# Antibody variants against a bacterial KTSC domain-containing protein

The target is a bacterial KTSC domain-containing protein: MEPYQNVNGNSGIAGYEIGDTCIEVEFADTGRVYCYSYKSAGRENVEEMKRLAAQGHGLNSFINRRVKYLYEK

The starting antibody Fv, with heavy (HC) and light (LC) chains each numbered sequentially, is: VH: QVQLVESGGGVVRPGRSLRLSCAASGFTFSKFHMNWVRQAPGKGLEWVAYITRKLGRKYYRDSVKGRFTISRDDSKNTLYLQMNSLRTEDTAVYYCARGIDTRTVGSVAQLTMAVWGLGTTVTVSS VL: DIVMTQSPLSLSVTPGEPASISCRSSQSLLEEFGDTLLDWYLQKPGHSPQLLIYLVSNRASGVPDRFSGSGSGTEYTLKISRVEAEDVGVYYCMQSVKLPLTFGQGTKLEIK

Computed backbone of the complex, before any changes:
């Protein structure tokens, strides 16, 4: 699990881990980790999440707008 | 067999310190969030702290913030609770507890405490 | 903090008869991702707590099917269809929607 840079200092995301077909995202307020996979959230969404995670900003907003409930259950 | 064993409890005066340890075996320790939960004599369960897997982010109940530090050593499969400035209200049995395995039950249950240790007793009295 | 209130705080049950334990929360336990984060634990006399039910109604591994959980919003129920001697102990509900994680006060179940 890699720390999320949180470039703007206001994101609720603490970290992430990139897999081949998924990304795990850790939320700072409770430490919960959610897995977003090609199967659950679609390839294009997962690849954009990987990009935003590496940038260190925009990931939480993207999750809330595009994929909020599309984590693996 | 999955097992958690606490140690380090004892009798101390107020203002003193103790360090609790929880030795884990039978599972991949680094893959789980870990908790401390306490139970005062004759009372109910009270969550104290937890530490996340991997990044090791730490969360505390307000009454122990600044006095207690949770930590983990994944190479030794051991969870710790450093308790400073102890008060009589900290008197309790302290349990360590492992989160549920989310690969079998889903990620939303990750703070459910599926495995509990035997407990270690801390008595703070003058 | 989310306050968890159990009732009754104590009950005595004749073996073979049903038991019901209620848990009420001070706010909804439905979290923003769509799951209801309410668990039940049993602490048998002289033992550590053990998980019984997670996410309102799912039995933990090894828990007999005479245990069932239900509820939504702010009201939850644990039922035991036929109480057995090994069911004695203190039952706790717990929420994990918000920090701090909080337990109910406990319900002591005794055999009559």
């Amino acid at each position: 699990m890699e720390p999320y840079q949180n470039v703007n200092g206001n994101s609720g995301i603490a970290g992430y881990e990139i897999g081949d077909t998924c990304i795990e995202v850790e939320f700072a307020d409770t430490g919960r980790v959610y897995c977003y996979s090609y199967k659950s959230a679609g390839r294009e969404n997962v690849e954009e999440m990987k990009r935003l995670a590496a940038q260190g900003h925009g990931l939480n907003s993207f999750i809330n707008r595009r994929v909020k409930y599309l984590y693996e259950k | 067999q999955v097992q958690l064993v606490e140690s380090g409890g004892g009798v101390v005066r107020p203002g003193r310190s103790l360090r609790l340890s929880c030795a884990a075996s039978g599972f991949t320790f680094s893959k789980f969030h870990m908790n401390w939960v306490r139970q005062a004599p004759g009372k109910g369960l009270e969550w104290v702290a937890y530490i996340t897997r991997k990044l090791g982010r730490k969360y505390y109940r307000d009454s122990v913030k600044g006095r207690f530090t949770i930590s983990r050593d994944d190479s030794k499969n051991t969870l710790y609770l450093q308790m400073n400035s102890l008060r009589t209200e900290d008197t309790a049995v302290y349990y360590c507890a492992r989160g549920i395995d989310t690969r079998t039950v889903g990620s939303v249950a990750q703070l459910t405490m599926a495995v509990w240790g035997l407990g270690t007793t801390v008595t703070v009295s003058s | 903090d989310i306050v968890m209130t159990q009732s009754p705080l104590s009950l005595s049950v004749t073996p073979g008869e049903p038991a019901s334990i209620s848990c009420r929360s001070s706010q909804s336990l439905l979290e923003e991702f769509g799951d209801t984060l309410l668990d039940w634990y049993l602490q048998k006399p002289g033992h550590s707590p053990q998980l019984l039910i997670y996410l309102v109604s799912n039995r933990a591994s090894g828990v007999p099917d005479r245990f069932s959980g239900s509820g939504s919003g702010t009201e939850y129920t644990l039922k035991i269809s036929r109480v057995e001697a090994e069911d004695v102990g203190v039952y706790y509900c717990m929420q994990s929607v918000k920090l701090p994680l909080t337990f109910g006060q406990g319900t002591k179940l005794e055999i009559k």

None of these antibodies has been made or tested, so all structures and binding outcomes are computed predictions.

Trial 1. Is predicted binding increased, decreased or unchanged by LC D35L, in CDR-L1? Result: Greatly increased. The aspartate hydrogen-bonds to target Y71, whereas leucine packs against it, suggesting that this tyrosine prefers a nonpolar neighbor to a charged one. Elsewhere, HC S107 gains a hydrogen bond to the target C35 backbone, and HC Q110 leaves target R32. This variant becomes the working design, the baseline for further swaps.

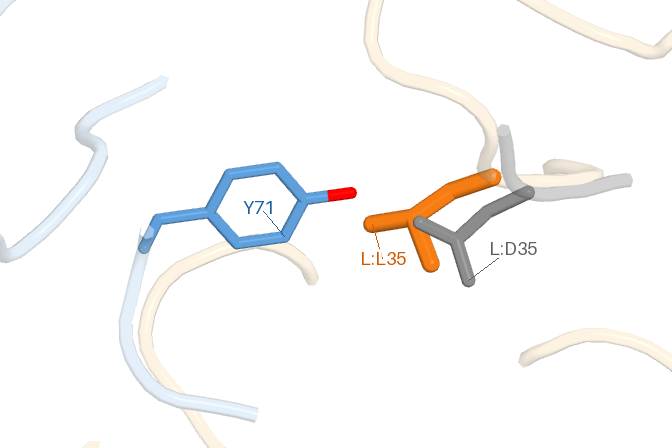
LC D35L beside target Y71, with the old side chain gray, the new one orange and the target blue. These views use one predicted model apiece and draw its polar contacts as dashes; the text counts only contacts that most of the models share.

Trial 2. Is LC F33V, in CDR-L1, likely to make the antibody stickier toward the target? Result: No, it is predicted to be far less sticky. Phenylalanine nestles against target F27, Y34, K68 and Y71, and its backbone hydrogen-bonds to Y71. Valine reaches only target Y69 and Y71, and that bond disappears. It is probably too small to replace the ring, so phenylalanine stays.

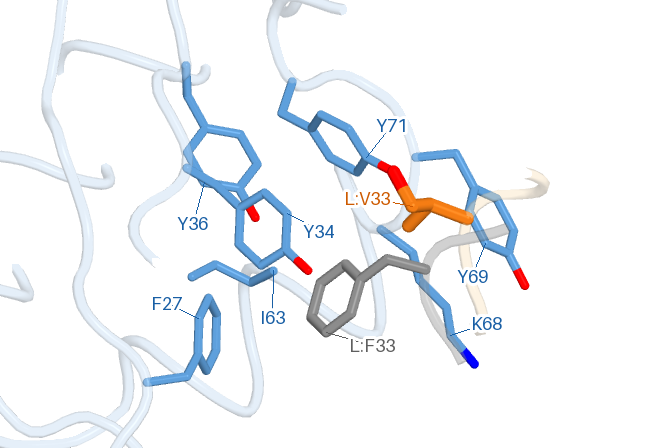
LC F33V among target F27, Y34, K68, Y69 and Y71.

Trial 3. Which way does modelled binding move with HC Q110N, in CDR-H3? Result: It stays about flat. The shorter amide preserves glutamine's packing on target V33 and the hydrogen bond to its backbone, which may explain the tolerance. Asparagine also meets target R32, while HC S107 loses its bond to target C35. The working design keeps glutamine.

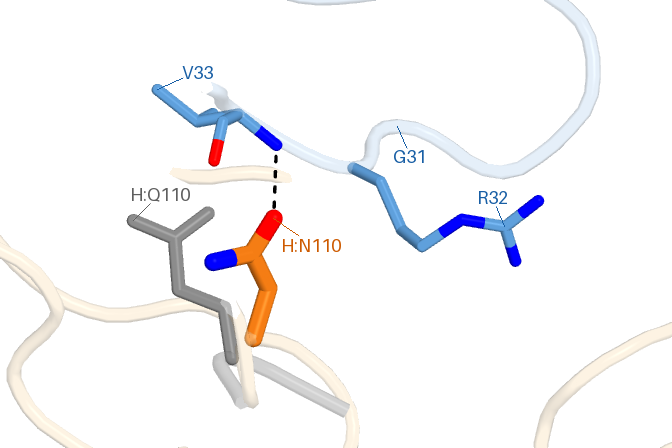
HC Q110N alongside target G31, R32 and V33.

Trial 4. Would one expect HC S107T, in CDR-H3, to bind less well than the working design? Result: No, comparable binding is expected. Serine hydrogen-bonds to the target C35 backbone, while threonine, with its extra methyl group, only grazes target K73. That bond seems to matter little in this setting. The swap is not adopted.

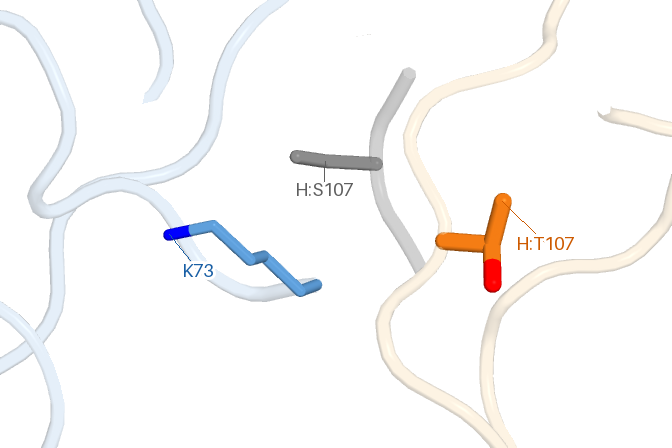
HC S107T near target K73, with the old antibody overlaid on the new pose.

Trial 5. Does HC L55R, in CDR-H2, leave predicted binding increased, decreased or unchanged? Result: Decreased. Leucine rests against target M1, P3 and A14. Arginine keeps A14 and forms a salt bridge with target E26, but gives up the rest, and HC T52, K54 and R57 also lose packing. An ion pair apparently cannot repay the loss of this nonpolar fit, so leucine remains.

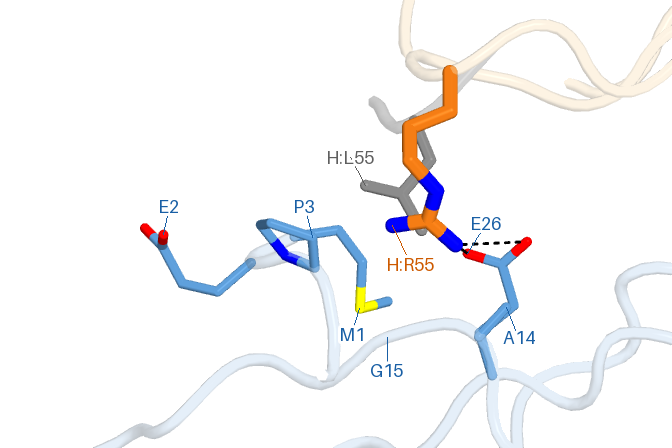
HC L55R with target M1, P3, A14 and E26.

Trial 6. Should LC F33G make for a stickier antibody? Result: No, a much less sticky one is predicted. Glycine preserves the backbone hydrogen bond to target Y71 but has no side chain to pack with. Nearby, LC L35 loses target Y71 and LC L37 loses target R32. The ring, which stays in the working design, appears both to grip the target and to position the surrounding loop.

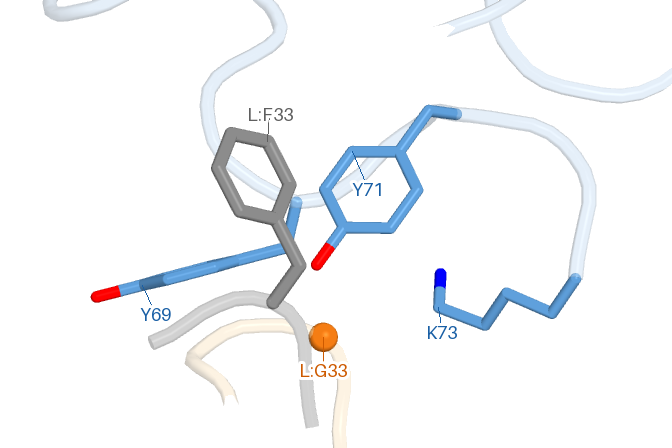
LC F33G near target Y69, Y71 and K73, with the old antibody overlaid on the new pose.

Trial 7. In which direction does LC F33E take computed binding? Result: Sharply downward. The variant cannot be placed reliably on the target, so its contacts are unknown. A plausible reading is that a charged carboxylate suits the aromatic cluster of target F27, Y34 and Y71 poorly, even with target K68 close by. The working design is unchanged.

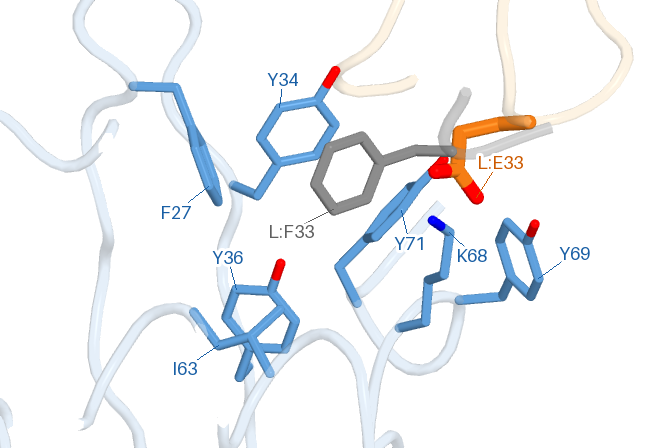
LC F33E with target F27, Y34, K68 and Y71.

Trial 8. Is LC E31D, in CDR-L1, predicted to bind less well than the working design? Result: No, similar binding is expected. Both acids hydrogen-bond to target Y34, and the shorter aspartate adds a salt bridge with target R32. HC S107 also gains a bond to the target E72 backbone. The cost of stripping water from these polar groups may cancel the gains. Glutamate stays.

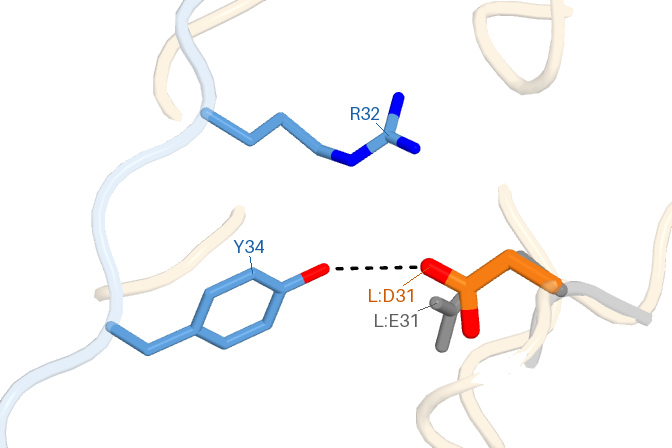
LC E31D beside target R32 and Y34.

Trial 9. How should predicted binding with HC S107D be classed: increased, decreased or unchanged? Result: Decreased. Serine's hydrogen bond to the target C35 backbone gives way to a faint contact with target V33. Threonine loses the same bond without penalty, so the likelier problem is a negative charge near backbone oxygens, where a hydroxyl can donate a hydrogen bond. Serine is kept.

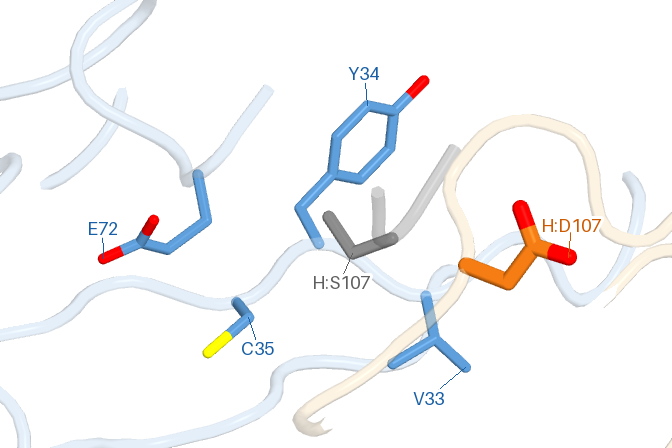
HC S107D near target V33, Y34, C35 and E72.

Trial 10. Is the antibody likely to be stickier with LC F33W? Result: No, it is expected to be less sticky. Tryptophan keeps phenylalanine's contacts and adds a hydrogen bond to target Y36, but HC V108 loses its packing on target Y71. The larger ring may crowd the site, though it costs less than the nonaromatic replacements. Phenylalanine holds its place.

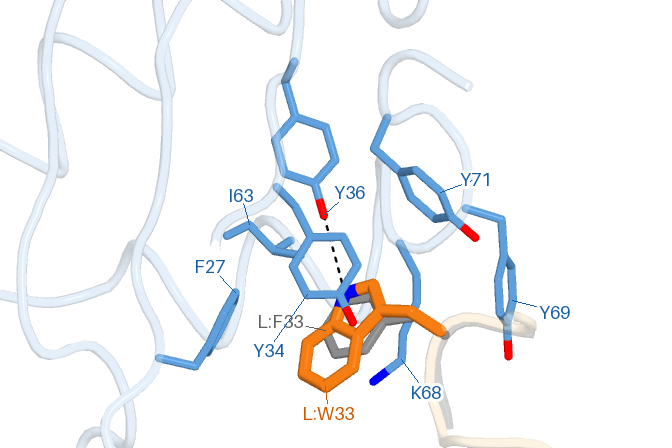
LC F33W among target F27, Y34, Y36, K68 and Y71.

Trial 11. Where does modelled binding go with HC Q110M? Result: Essentially nowhere. Glutamine lies against target V33 and bonds to its backbone, whereas methionine finds no lasting contact. HC S107 also loses its bond to target C35. Together with the asparagine result, this suggests that the side chain here contributes little. The swap is set aside.

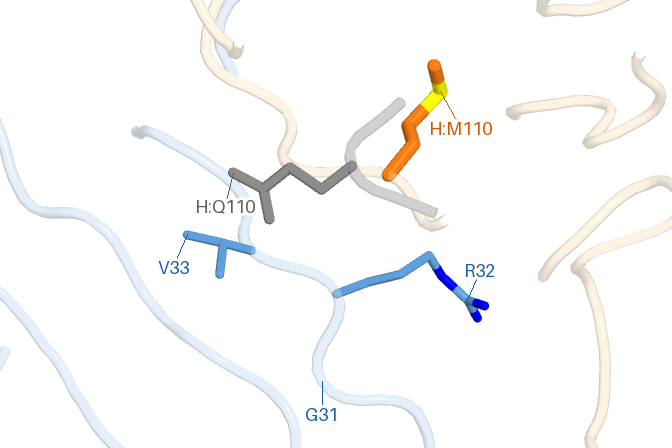
HC Q110M alongside target G31, R32 and V33.

Trial 12. Would one expect HC V108G, in CDR-H3, to bind less well than the working design? Result: No, better binding is expected. Valine's packing on target Y34 and Y71 is replaced by a backbone-to-backbone hydrogen bond with target V33. HC S107 now packs on target Y71 and bonds to the target E72 backbone, although HC L111 leaves target R32. Small, flexible glycine probably lets the loop settle against the target strand. The swap joins the working design.

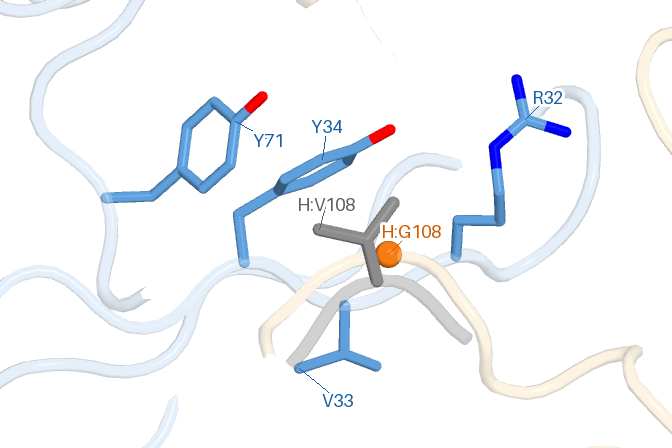
HC V108G with target R32, V33, Y34 and Y71.

Trial 13. Is computed binding increased, decreased or unchanged with HC R53Y, in CDR-H2? Result: Roughly unchanged. Arginine forms a salt bridge with target E24, while tyrosine instead leans on target M1 and V33. Exchanging charge pairing for nonpolar contact looks like an even trade, and the working design retains arginine.

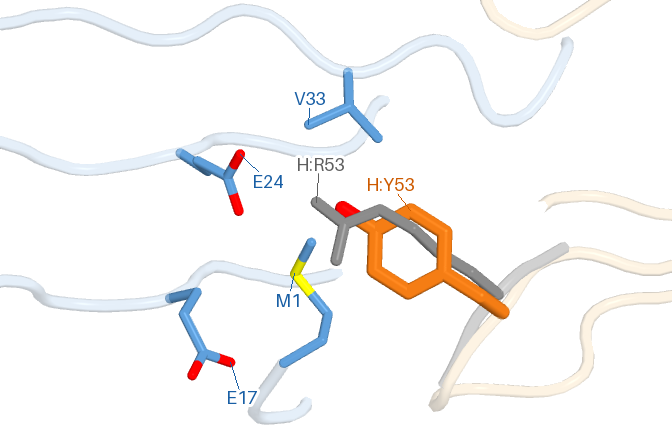
HC R53Y near target M1, E17, E24 and V33.

Trial 14. Is HC G108Q likely to add stickiness toward the target? Result: No, a large loss is predicted. Glutamine only brushes target V33, without glycine's backbone hydrogen bond. HC S107 loses its packing on target Y34 and Y71 and its backbone pairing with target E72. The added side chain seems to push the loop out of position, so glycine stays.

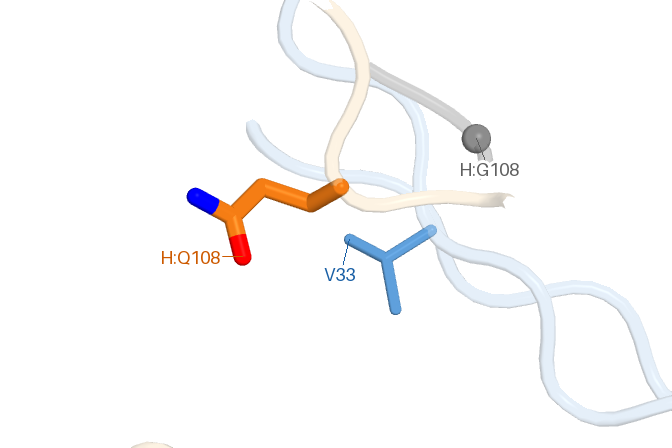
HC G108Q beside target V33, with the old antibody overlaid on the new pose.

Trial 15. Which direction does predicted binding take with HC S107V? Result: Downward. With glycine next door, serine packs on target Y34 and Y71 and hydrogen-bonds to the backbone of target C35 and E72. Valine keeps only the packing. Similarly shaped threonine is tolerated, albeit before the glycine swap, which points to the missing hydroxyl as the likely cause. Serine remains.

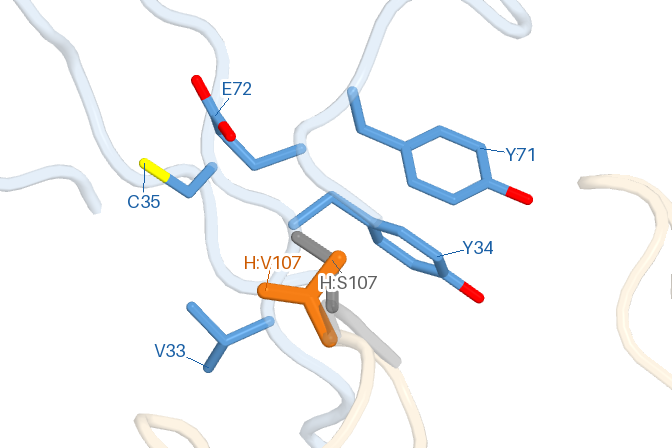
HC S107V among target Y34, C35, Y71 and E72.

Trial 16. Is HC G108T expected to bind less well than the working design? Result: Yes, much weaker binding is predicted. Threonine packs on target Y34 and Y71, as valine does here, but forfeits the backbone bond to target V33. HC S107 again loses target Y71 and its backbone pairing with target E72. Close backbone approach appears to outweigh side-chain packing at this position, and glycine is kept.

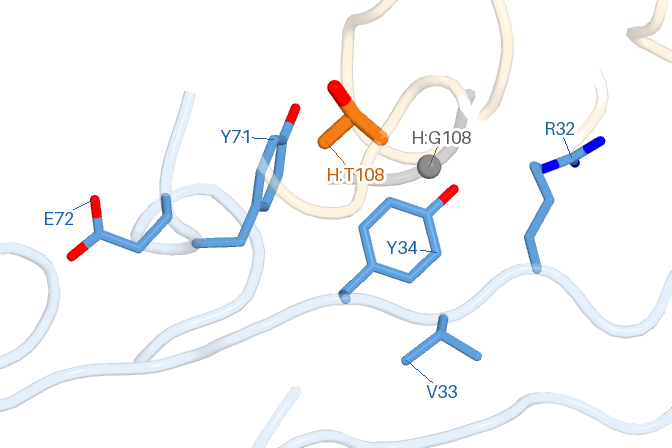
HC G108T with target V33, Y34, Y71 and E72.

Trial 17. Is modelled binding increased, decreased or unchanged by HC K54G, in CDR-H2? Result: Increased. Lysine lies against target M1, which glycine scarcely reaches, so the contacts do not explain the gain. Glycine might ease strain in the loop, but that is conjecture. The swap is carried into the working design.

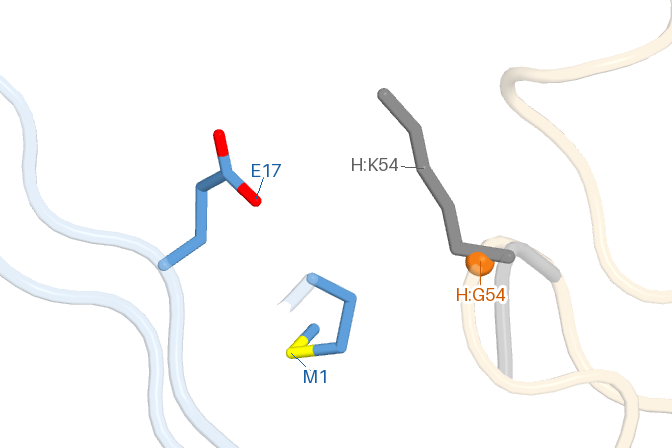
HC K54G near target M1 and E17.

The best design overall is LC D35L + HC V108G + HC K54G, with a confidently modelled interface and far better predicted binding than the start: VH: QVQLVESGGGVVRPGRSLRLSCAASGFTFSKFHMNWVRQAPGKGLEWVAYITRGLGRKYYRDSVKGRFTISRDDSKNTLYLQMNSLRTEDTAVYYCARGIDTRTVGSGAQLTMAVWGLGTTVTVSS VL: DIVMTQSPLSLSVTPGEPASISCRSSQSLLEEFGLTLLDWYLQKPGHSPQLLIYLVSNRASGVPDRFSGSGSGTEYTLKISRVEAEDVGVYYCMQSVKLPLTFGQGTKLEIK

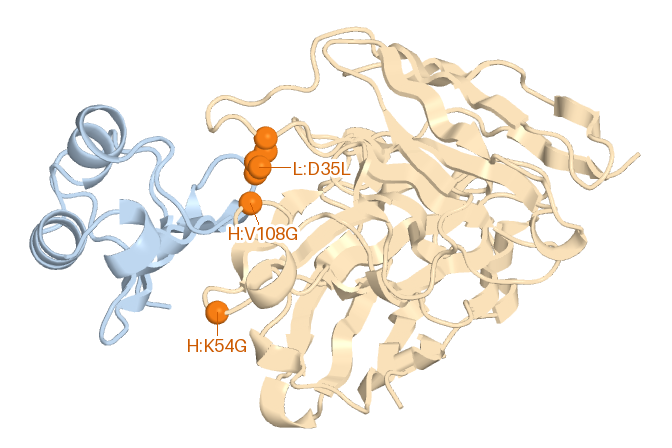
The whole final complex, with the target pale blue, the antibody pale orange and the side chains that differ from the start as orange spheres.

The predictions favor nonpolar packing from CDR-L1 against the target's aromatic cluster of F27, Y34 and Y71. Of the residues tried, phenylalanine does best at LC 33, where tryptophan is worse and small or acidic replacements are far worse. Leucine clearly outdoes aspartate at LC 35.

In CDR-H3, they favor close contact with the target backbone, through glycine at HC 108 and a small hydroxyl side chain at HC 107. In CDR-H2, they favor glycine at HC 54 and leucine at HC 55, the latter covering target M1, P3 and A14. HC 53, HC 110 and LC 31 tolerate the swaps tried without benefit. The predicted pitfalls are losing the LC 33 ring, adding a side chain at HC 108, dropping the HC 107 hydroxyl and trading the HC 55 packing for a salt bridge.